# Reading a Charged Helical Edge: An Antibody Against Nucleoside 2-Deoxyribosyltransferase

The surface in question is an awkward one. Two helices and their neighboring loops put acids and bases almost side by side, with only small greasy patches between them. A charge placed to meet one partner may sit close to its opposite, and a purely oily surface would leave many polar groups unanswered. How should an antibody divide the work?

The target was nucleoside 2-deoxyribosyltransferase from Pseudomonadota, an enzyme that moves deoxyribose between nucleobases. The binder was an antibody Fv, with one heavy and one light variable domain. Every structure and every binding outcome here was inferred by computation, not observed in an experiment, so whether any of these designs really binds is unknown.

Target sequence: MFEIVEAGKGFYLASRASIPERSAQWRHLRDEKGWNIISTWIDEAGAGETACFGELWSRIKGEISGASCLLLYVEPDDFPLKGALVEVGLAMGEGIPIYVAAPGITLEGLTMRPLGSWVIHPTVTVFQSLDDALEAAAKHPGVRKVI

Starting design: VH: EVQLVQSGAEVKKPGASVKVSCKASGYNFKFYYLYWVRQAPGQGLEWIGEIFPYNGYTNFNEKFKSRATLTVDTSTSTAYLELSSLRSEDTAVYYCARPTKERYWGQGTLVTVSS VL: DIQMTQSPSSLSASVGDRVTITCKASQNIGTRLAWFQQKPGKAPKGLIYSASNLESGVPSRFSGSGSGTDFTLTISSLQPEDFATYYCQQSFGLTDTFGQGTKVEIK

Predicted structure:
Amino acid sequence: MFEIVEAGKGFYLASRASIPERSAQWRHLRDEKGWNIISTWIDEAGAGETACFGELWSRIKGEISGASCLLLYVEPDDFPLKGALVEVGLAMGEGIPIYVAAPGITLEGLTMRPLGSWVIHPTVTVFQSLDDALEAAAKHPGVRKVI
Amino acid sequence: EVQLVQSGAEVKKPGASVKVSCKASGYNFKFYYLYWVRQAPGQGLEWIGEIFPYNGYTNFNEKFKSRATLTVDTSTSTAYLELSSLRSEDTAVYYCARPTKERYWGQGTLVTVSS
Amino acid sequence: DIQMTQSPSSLSASVGDRVTITCKASQNIGTRLAWFQQKPGKAPKGLIYSASNLESGVPSRFSGSGSGTDFTLTISSLQPEDFATYYCQQSFGLTDTFGQGTKVEIK
Repeated sequence: MFEIVEAGKGFYLASRASIPERSAQWRHLRDEKGWNIISTWIDEAGAGETACFGELWSRIKGEISGASCLLLYVEPDDFPLKGALVEVGLAMGEGIPIYVAAPGITLEGLTMRPLGSWVIHPTVTVFQSLDDALEAAAKHPGVRKVI
Repeated sequence: EVQLVQSGAEVKKPGASVKVSCKASGYNFKFYYLYWVRQAPGQGLEWIGEIFPYNGYTNFNEKFKSRATLTVDTSTSTAYLELSSLRSEDTAVYYCARPTKERYWGQGTLVTVSS
Repeated sequence: DIQMTQSPSSLSASVGDRVTITCKASQNIGTRLAWFQQKPGKAPKGLIYSASNLESGVPSRFSGSGSGTDFTLTISSLQPEDFATYYCQQSFGLTDTFGQGTKVEIK
């Protein structure tokens, strides 16, 4: 059985997966507020996460390839970024917009520490709030789910 | 069992501030958004805003954005609404609520603003 | 903001009557609509979520239908405890909004 969604794609949300409260926040946005978050990892919160990381990363690659944009959410305590940087790289390779919500993070120097010089790439925009990043994402098709 | 227990009634003068508390129990406080809603006498319900207790993320009805502050104390599982620059039109019962499919509401807090 | 318009503002009915309350959204909200019941001096009580799903413990005489912009709450056979004010609420917008309410009174 297939779920019927509005024309266009949803968006891929990346954030630190080891914080189950974060996954609950994203599920609220998807389920209660109609944000079309296509990241399936947010349903896998809890102990142990996944037993098969190879399958997970294949699924993530497919989901990012199908997304209208990627939104990366980062808090100061999330560094160093690991899997999140791989997800950003996949989105950059697909040529889709990347919106970074970085509340409480000041970018310093030519290399834009602590995020890194990759945020200077033309497809990347950094915001100081989740709301601003979501507004930017909302301009793309399929980001707001109406079913 | 989920409970949301609010602080008692308040009487304030125009221009003052009020701070209403909402103590949660019976669930993992950090995992759920909390809404704040008000109801003026004889009127309908008006959404003020929401807070996610884990990281303090807030979102507001534009009408209240400049005057309302939402905070939490996760150590006591308590949420707070502070409304500043009170006017007589702010006289209302103020509710906290958890907005998931099993919706729970606090008992309400009457705030009266009179000169 | 997404405006929610309820109809009627009030109605008079007798025990046993079928009651229908409508709610119209100013834009497509899918099924992100909830219905609440409120009695005088009490906090609201959830009835319906996601347009058509009954909350736990809500009697089966309550039903919700609709999607997009037009939504209906139906009470198939009104009971004495159902005299109350009913509200719809949308959660699709960045700001949640409520309908203005429908008061159901004894005829």

Residues are numbered sequentially along each chain. In the starting model, heavy-chain F31, Y33, F52 and Y54 lay along the target's first helix, around P20 to H28. Heavy-chain Y57 reached L130 and D131 on the second helix. The light chain covered the stretch from target E32 to W35 and the tail from R144 to V146. Each mutant below was built from the current lead and compared with it.

## 1. Light-chain positions 91 and 96

The first mutant carried two light-chain substitutions, S to D at position 91 and D to W at position 96. It was predicted to bind far worse, and the starting design remained the current lead.

In the lead, the S91 side chain hydrogen-bonded to the backbone of target E32, while D96 formed a salt bridge with target K33. The mutant gave no dependable placement, so its new contacts cannot be read. One plausible inference is charge: the pair set a new acid near E32 and removed the acid that had answered K33. The two effects were not separated.

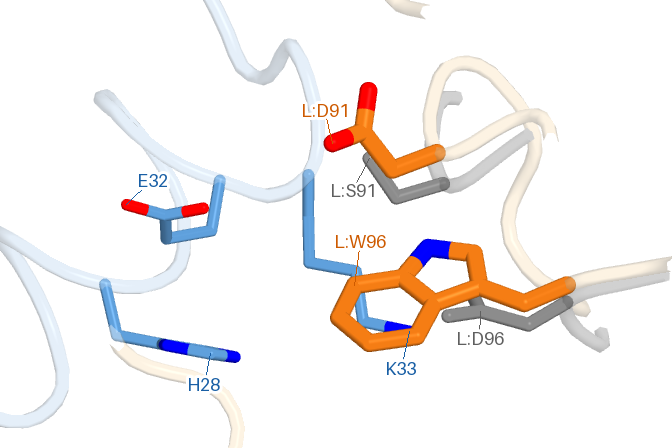
Light-chain S91D and D96W with target H28, E32 and K33; the old side chains are gray, the new ones orange and the target's residues blue. Here and below, any dashes link polar atoms that lie close in one sampled model; the text goes by what most predictions agree on, which may be fewer bonds.

## 2. Heavy-chain positions 54 and 59

Next came Y to F at position 54 and N to D at position 59, both in CDR-H2. The calculation strongly disfavored this mutant, and the lead did not change.

Heavy-chain Y54 had packed against target I19, E21 and R22; N59 had only grazed D131. No trustworthy arrangement emerged for the mutant. An added acid near target D131 could have been repelled, but Y54 also lost its hydroxyl, and the trial cannot apportion the blame.

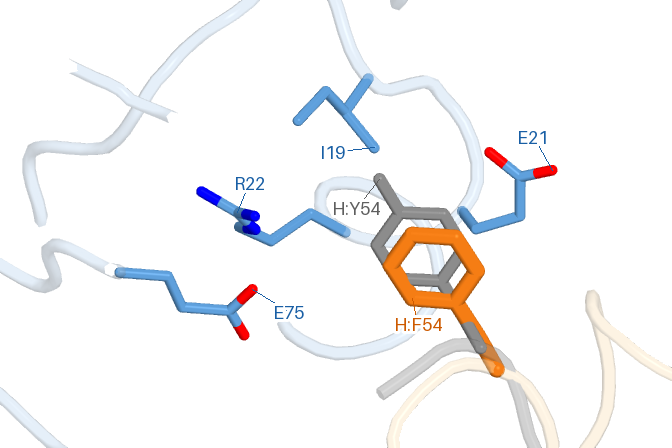
Heavy-chain Y54F with target I19, E21, R22 and E75.

## 3. Light-chain position 94

A single substitution followed in CDR-L3, L to F at position 94. This mutant came out ahead in the prediction and became the current lead.

Both side chains packed on target W35. The likely advantage of F was its larger, aromatic surface against another aromatic residue. Nearby, the backbone of light-chain G93 gained a hydrogen bond to K33, while heavy-chain E50 lost its salt bridge with that same lysine. Since only one residue was changed, the predicted gain belongs to this substitution, even though the contacts shifted around it.

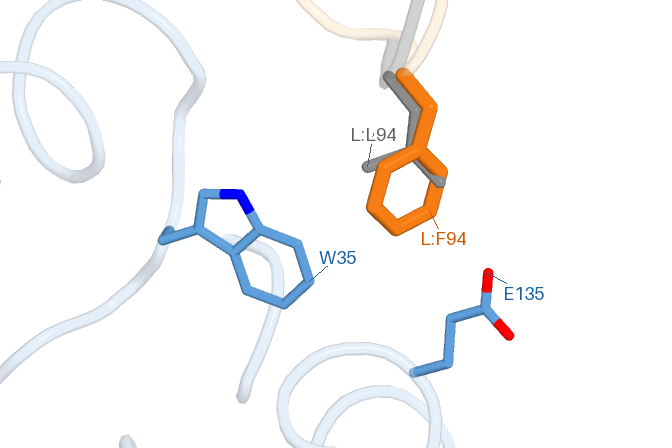
Light-chain L94F with target W35 and E135.

## 4. Light-chain positions 32 and 92

With F94 in place, two more light-chain substitutions were combined: R to Y at position 32 and F to V at position 92. The pair was predicted to bind better, and it was carried forward as the new lead.

R32 had packed on target G34 and hydrogen-bonded to the backbone of R30. Y32 instead packed across D31, E32, G34 and K145. At position 92, F had touched R144 and V146 and made a backbone hydrogen bond to R144; V kept only the packing on V146. Light-chain F94 also gained contact with L134. An uncharged aromatic ring may suit this mixed-charge patch better than arginine, though the pair was never split.

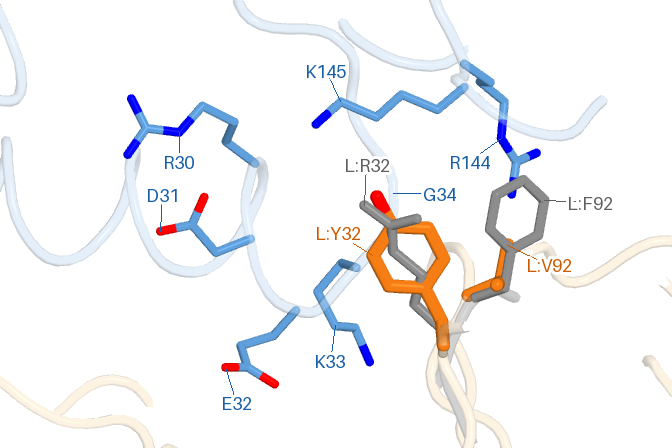
Light-chain R32Y and F92V with target R30, D31, E32, K33, G34, R144 and K145.

## 5. Heavy-chain position 52 and light-chain position 93

This mutant joined F to Q at heavy-chain position 52 with G to E at light-chain position 93. It fell far behind in the prediction, leaving the lead as it was.

Heavy-chain F52 had packed on target E21 and Q25, and light-chain G93 had shared a backbone-to-backbone hydrogen bond with K33. No reliable pose was available to show what replaced them. Q gave up an aromatic surface, while E brought bulk and charge to a position that had no side chain; either could have hurt.

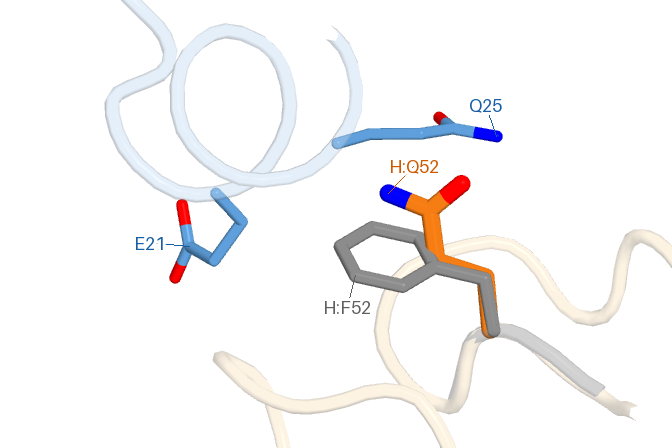
Heavy-chain F52Q, laid onto the earlier design's pose, with target E21 and Q25.

## 6. Heavy-chain position 52 and light-chain positions 30, 92 and 94

Four substitutions came together here: heavy-chain F to L at position 52, with light-chain G to A at position 30, V to L at position 92 and F to Y at position 94. The result was predicted to be severely damaging, and the lead stood.

F52 again had its contacts with target E21 and Q25 at stake. Light-chain F94 had packed on W35, D131, L134 and E135, V92 on V146, and G30 had only skimmed V146. The mutant's placement was too uncertain to interpret. The hydroxyl added at position 94 may have fitted poorly beside W35 and L134, but four simultaneous changes allow no firm assignment.

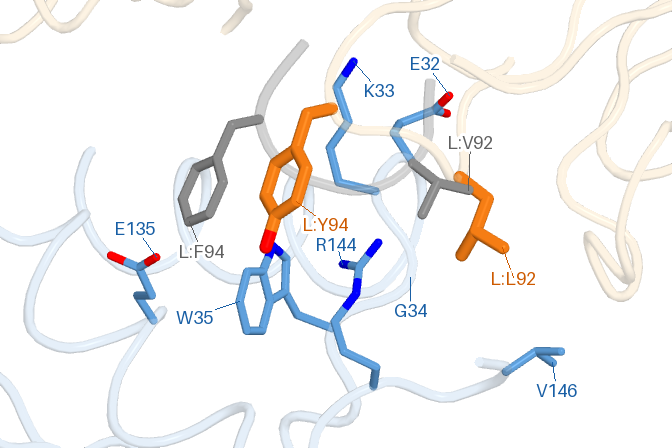
Light-chain V92L and F94Y with target E32, K33, G34, W35, E135, R144 and V146.

## 7. Heavy-chain positions 31 and 33, light-chain positions 92 and 94

The next mutant combined heavy-chain F to V at position 31 and Y to S at position 33 with light-chain V to W at position 92 and F to V at position 94. The calculation ranked it far worse, so it was not carried forward.

This time the contacts could be followed. Heavy-chain V31 lost P20 but kept E21 and A24; S33 kept H28 but lost both kinds of contact with Q25. Light-chain W92 spread over G34, R144, K145 and I147, yet V94 abandoned W35, D131, L134 and E135. Shrinking three aromatic side chains probably cost more than the single new tryptophan returned.

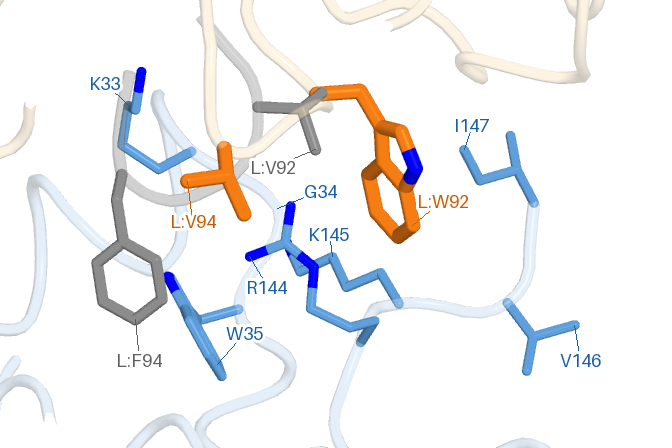
Light-chain V92W and F94V with target K33, G34, W35, R144, K145, V146 and I147.

## 8. Heavy-chain position 99

One residue in CDR-H3 was changed, P to S at position 99. It was predicted to be tolerated, with binding about the same, and the lead was kept.

P99 had made only slight contact with target H28 and E32, and S99 made only slight contact with H28. With so little at stake on either side, the small predicted effect is unsurprising.

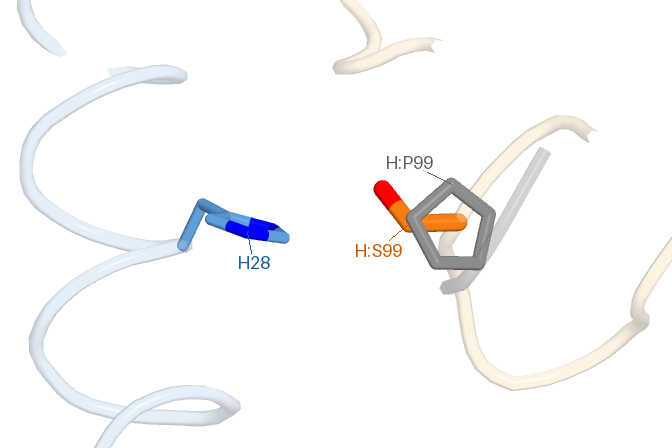
Heavy-chain P99S with target H28.

## 9. Heavy-chain positions 54 and 57, light-chain positions 30 and 91

Another four-part mutant paired heavy-chain Y to S at position 54 and Y to N at position 57 with light-chain G to L at position 30 and S to H at position 91. Its predicted binding was essentially level with the lead, which stayed in place.

S54 kept E21 but lost I19. N57 gave up D131 for Q25 and Y73, while heavy-chain K65 picked up a salt bridge with D131. On the light chain, L30 packed on K145 and V146, and H91 kept its bond to the E32 backbone while adding packing. The new contacts may have offset the losses, though the balance cannot be divided among the substitutions.

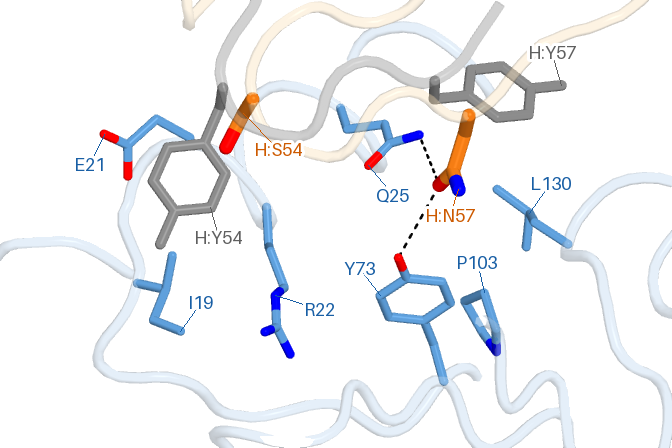
Heavy-chain Y54S and Y57N with target I19, E21, R22, Q25, Y73, P103 and L130.

## 10. Heavy-chain positions 31 and 103, light-chain positions 30 and 91

Here heavy-chain F to Q at position 31 and R to H at position 103 met light-chain G to R at position 30 and S to H at position 91. The prediction showed no meaningful change, and the lead persisted.

Q31 held only E21, having lost P20 and A24. H103 lost the salt bridge that R103 had made with E32. In return, R30 packed on K145 and V146, and H91 packed on E32. Those additions perhaps compensated, but only the combined result is known.

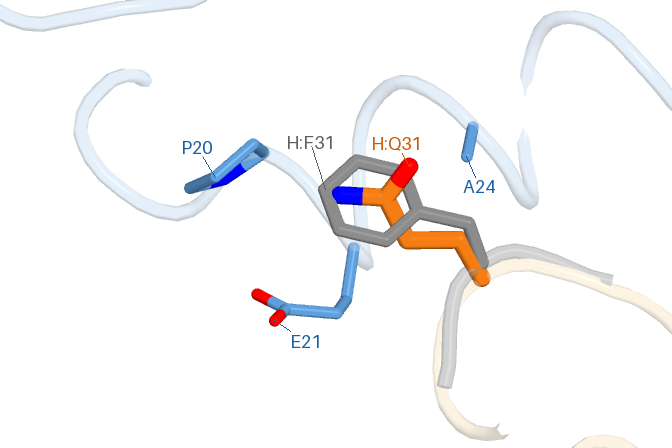
Heavy-chain F31Q with target P20, E21 and A24.

## 11. Light-chain positions 29 and 32

Two conservative light-chain substitutions followed, I to V at position 29 and Y to F at position 32. They were predicted to be tolerated together, without displacing the lead.

V29 brushed V146 just as I29 had. F32 retained the packing of Y32 on D31, E32, G34 and K145. The shared aromatic ring, rather than the hydroxyl, probably supplied most of what mattered at position 32.

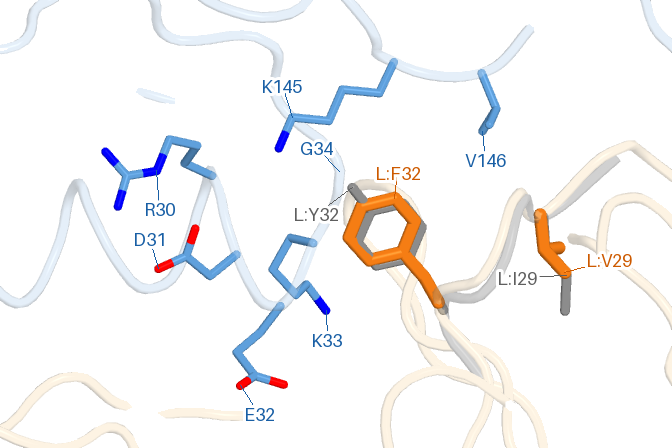
Light-chain I29V and Y32F with target R30, D31, E32, K33, G34, K145 and V146.

## 12. Heavy-chain positions 33, 54 and 100, light-chain position 94

This mutant changed heavy-chain Y to I at position 33, Y to Q at position 54 and T to S at position 100, plus light-chain F to L at position 94. It was predicted to bind much more weakly, and the lead was retained.

Heavy-chain Y33 had packed on Q25 and H28 and hydrogen-bonded to Q25; Y54 had covered I19 and E21. Light-chain F94 had bridged W35 and the second helix. T100 had done little. No clear pose survived for comparison. Losing three aromatic rings at once is a reasonable suspect, but not an isolated cause.

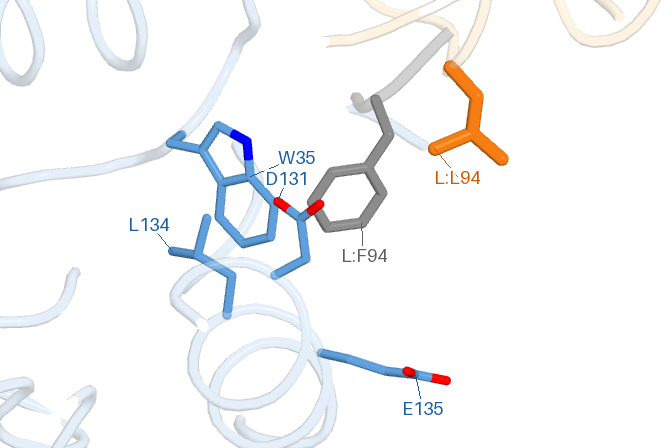
Light-chain F94L with target W35, D131, L134 and E135.

## 13. Heavy-chain position 100

A lone substitution, T to P at position 100, was tested in CDR-H3. The calculation placed it level with the lead, which remained unchanged.

T100 had lightly touched H28 and E32; P100 packed on E32 instead. That modest exchange at the edge of the contact area fits a neutral prediction.

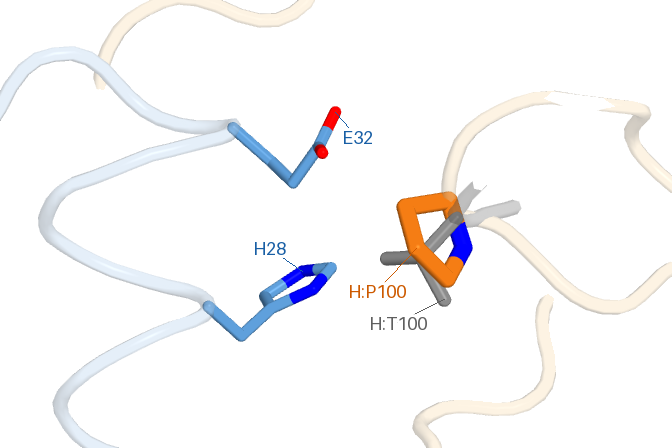
Heavy-chain T100P with target H28 and E32.

## 14. Light-chain positions 32 and 92

Y to F at light-chain position 32 returned, now with V to L at position 92. Predicted binding again stayed about the same, and so did the lead.

F32 packed on E32, K33, G34, K145 and V146, while L92 kept V92's contact with V146. The backbone of light-chain S91 lost its hydrogen bond to K33. Keeping a ring at position 32 and an oily side chain at position 92 was apparently enough to hold the balance.

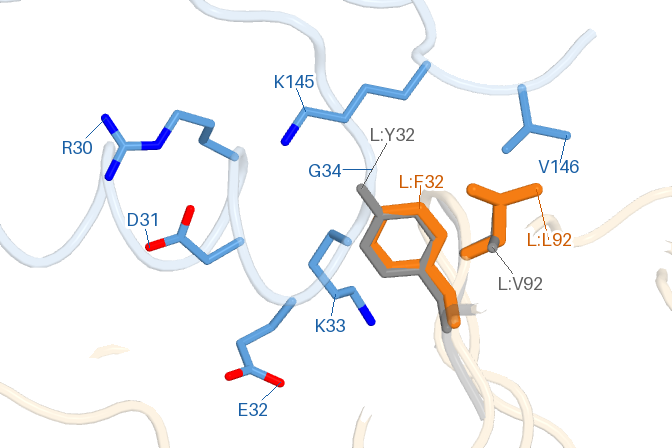
Light-chain Y32F and V92L with target R30, D31, E32, K33, G34, K145 and V146.

## 15. Light-chain positions 27 and 96

The light chain then received Q to H at position 27 and D to T at position 96. The pair was predicted to be neutral, and the lead was left alone.

H27 touched I147 as faintly as Q27 had. T96 lost the salt bridge with K33, but the backbone of neighboring light-chain T95 gained a hydrogen bond to that lysine. This may have softened the loss of charge pairing.

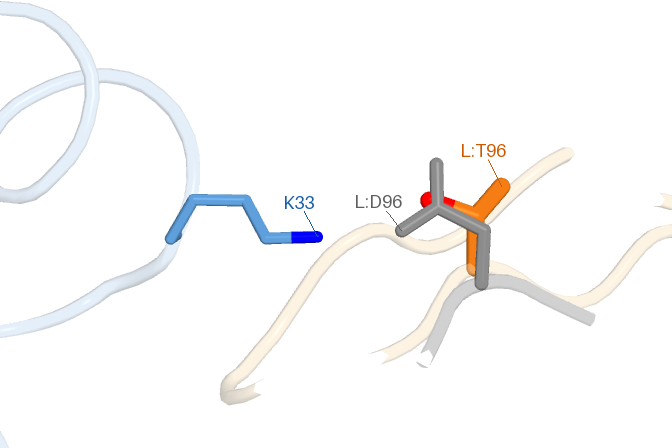
Light-chain D96T with target K33.

## 16. Heavy-chain positions 99 to 102

Four adjacent CDR-H3 residues changed together: P to S at position 99, T to P at position 100, K to Y at position 101 and E to Y at position 102. The mutant was favored by the calculation and replaced the current lead.

S99 and P100 still made only slight contacts. Y101, however, packed on target E32 and added a backbone hydrogen bond to it, where K101 had barely reached. Y102 found no steady partner, and heavy-chain R103 lost its salt bridge with E32. The Y101 contacts plausibly outweighed that loss. The first two substitutions had each been neutral alone, but positions 101 and 102 were not tested separately.

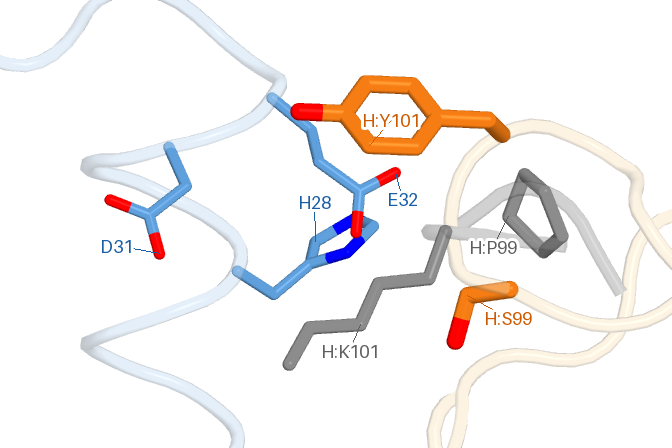
Heavy-chain P99S and K101Y, with the old binder laid onto the new pose, and target H28, D31 and E32.

## The final design and what this target wants

The last mutant was the overall best, and it was predicted to bind far better than the starting design.

Final design: VH: EVQLVQSGAEVKKPGASVKVSCKASGYNFKFYYLYWVRQAPGQGLEWIGEIFPYNGYTNFNEKFKSRATLTVDTSTSTAYLELSSLRSEDTAVYYCARSPYYRYWGQGTLVTVSS VL: DIQMTQSPSSLSASVGDRVTITCKASQNIGTYLAWFQQKPGKAPKGLIYSASNLESGVPSRFSGSGSGTDFTLTISSLQPEDFATYYCQQSVGFTDTFGQGTKVEIK

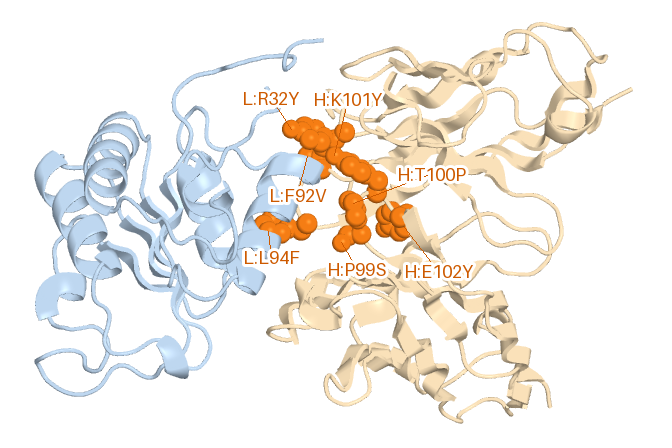
The whole final complex, with the target pale blue, the binder pale orange and the side chains that differ from the start shown as orange spheres.

The predictions favor aromatic side chains that can cover mixed surfaces. The clearest case is light-chain position 94, where F improved on L by itself, reaching W35 and later the second helix. Y, V and L there all appeared in strongly disfavored groups, which supports keeping F without proving each replacement harmful. At light-chain position 32, Y or F looks suitable; at position 92, a modest oily residue such as V is a sensible choice, with L tolerated in one pair.

On the heavy chain, keeping Y33 and F52 over Q25 and its neighbors is the cautious choice, since every mutant that changed either one was predicted to be far worse, always alongside other substitutions. Positions 31, 54 and 57 seem more forgiving in some combinations. In CDR-H3, Y101 is promising against E32, but its share of the gain is unproven.

Polar contacts matter too, though not every salt bridge looks essential: D96 and R103 each lost theirs in neutral mutants. At light-chain position 91, S or H can address the E32 backbone. The predictions advise caution about new acids near target E32 or D131, about a charged side chain in place of light-chain G93, and about trimming several aromatic residues at once.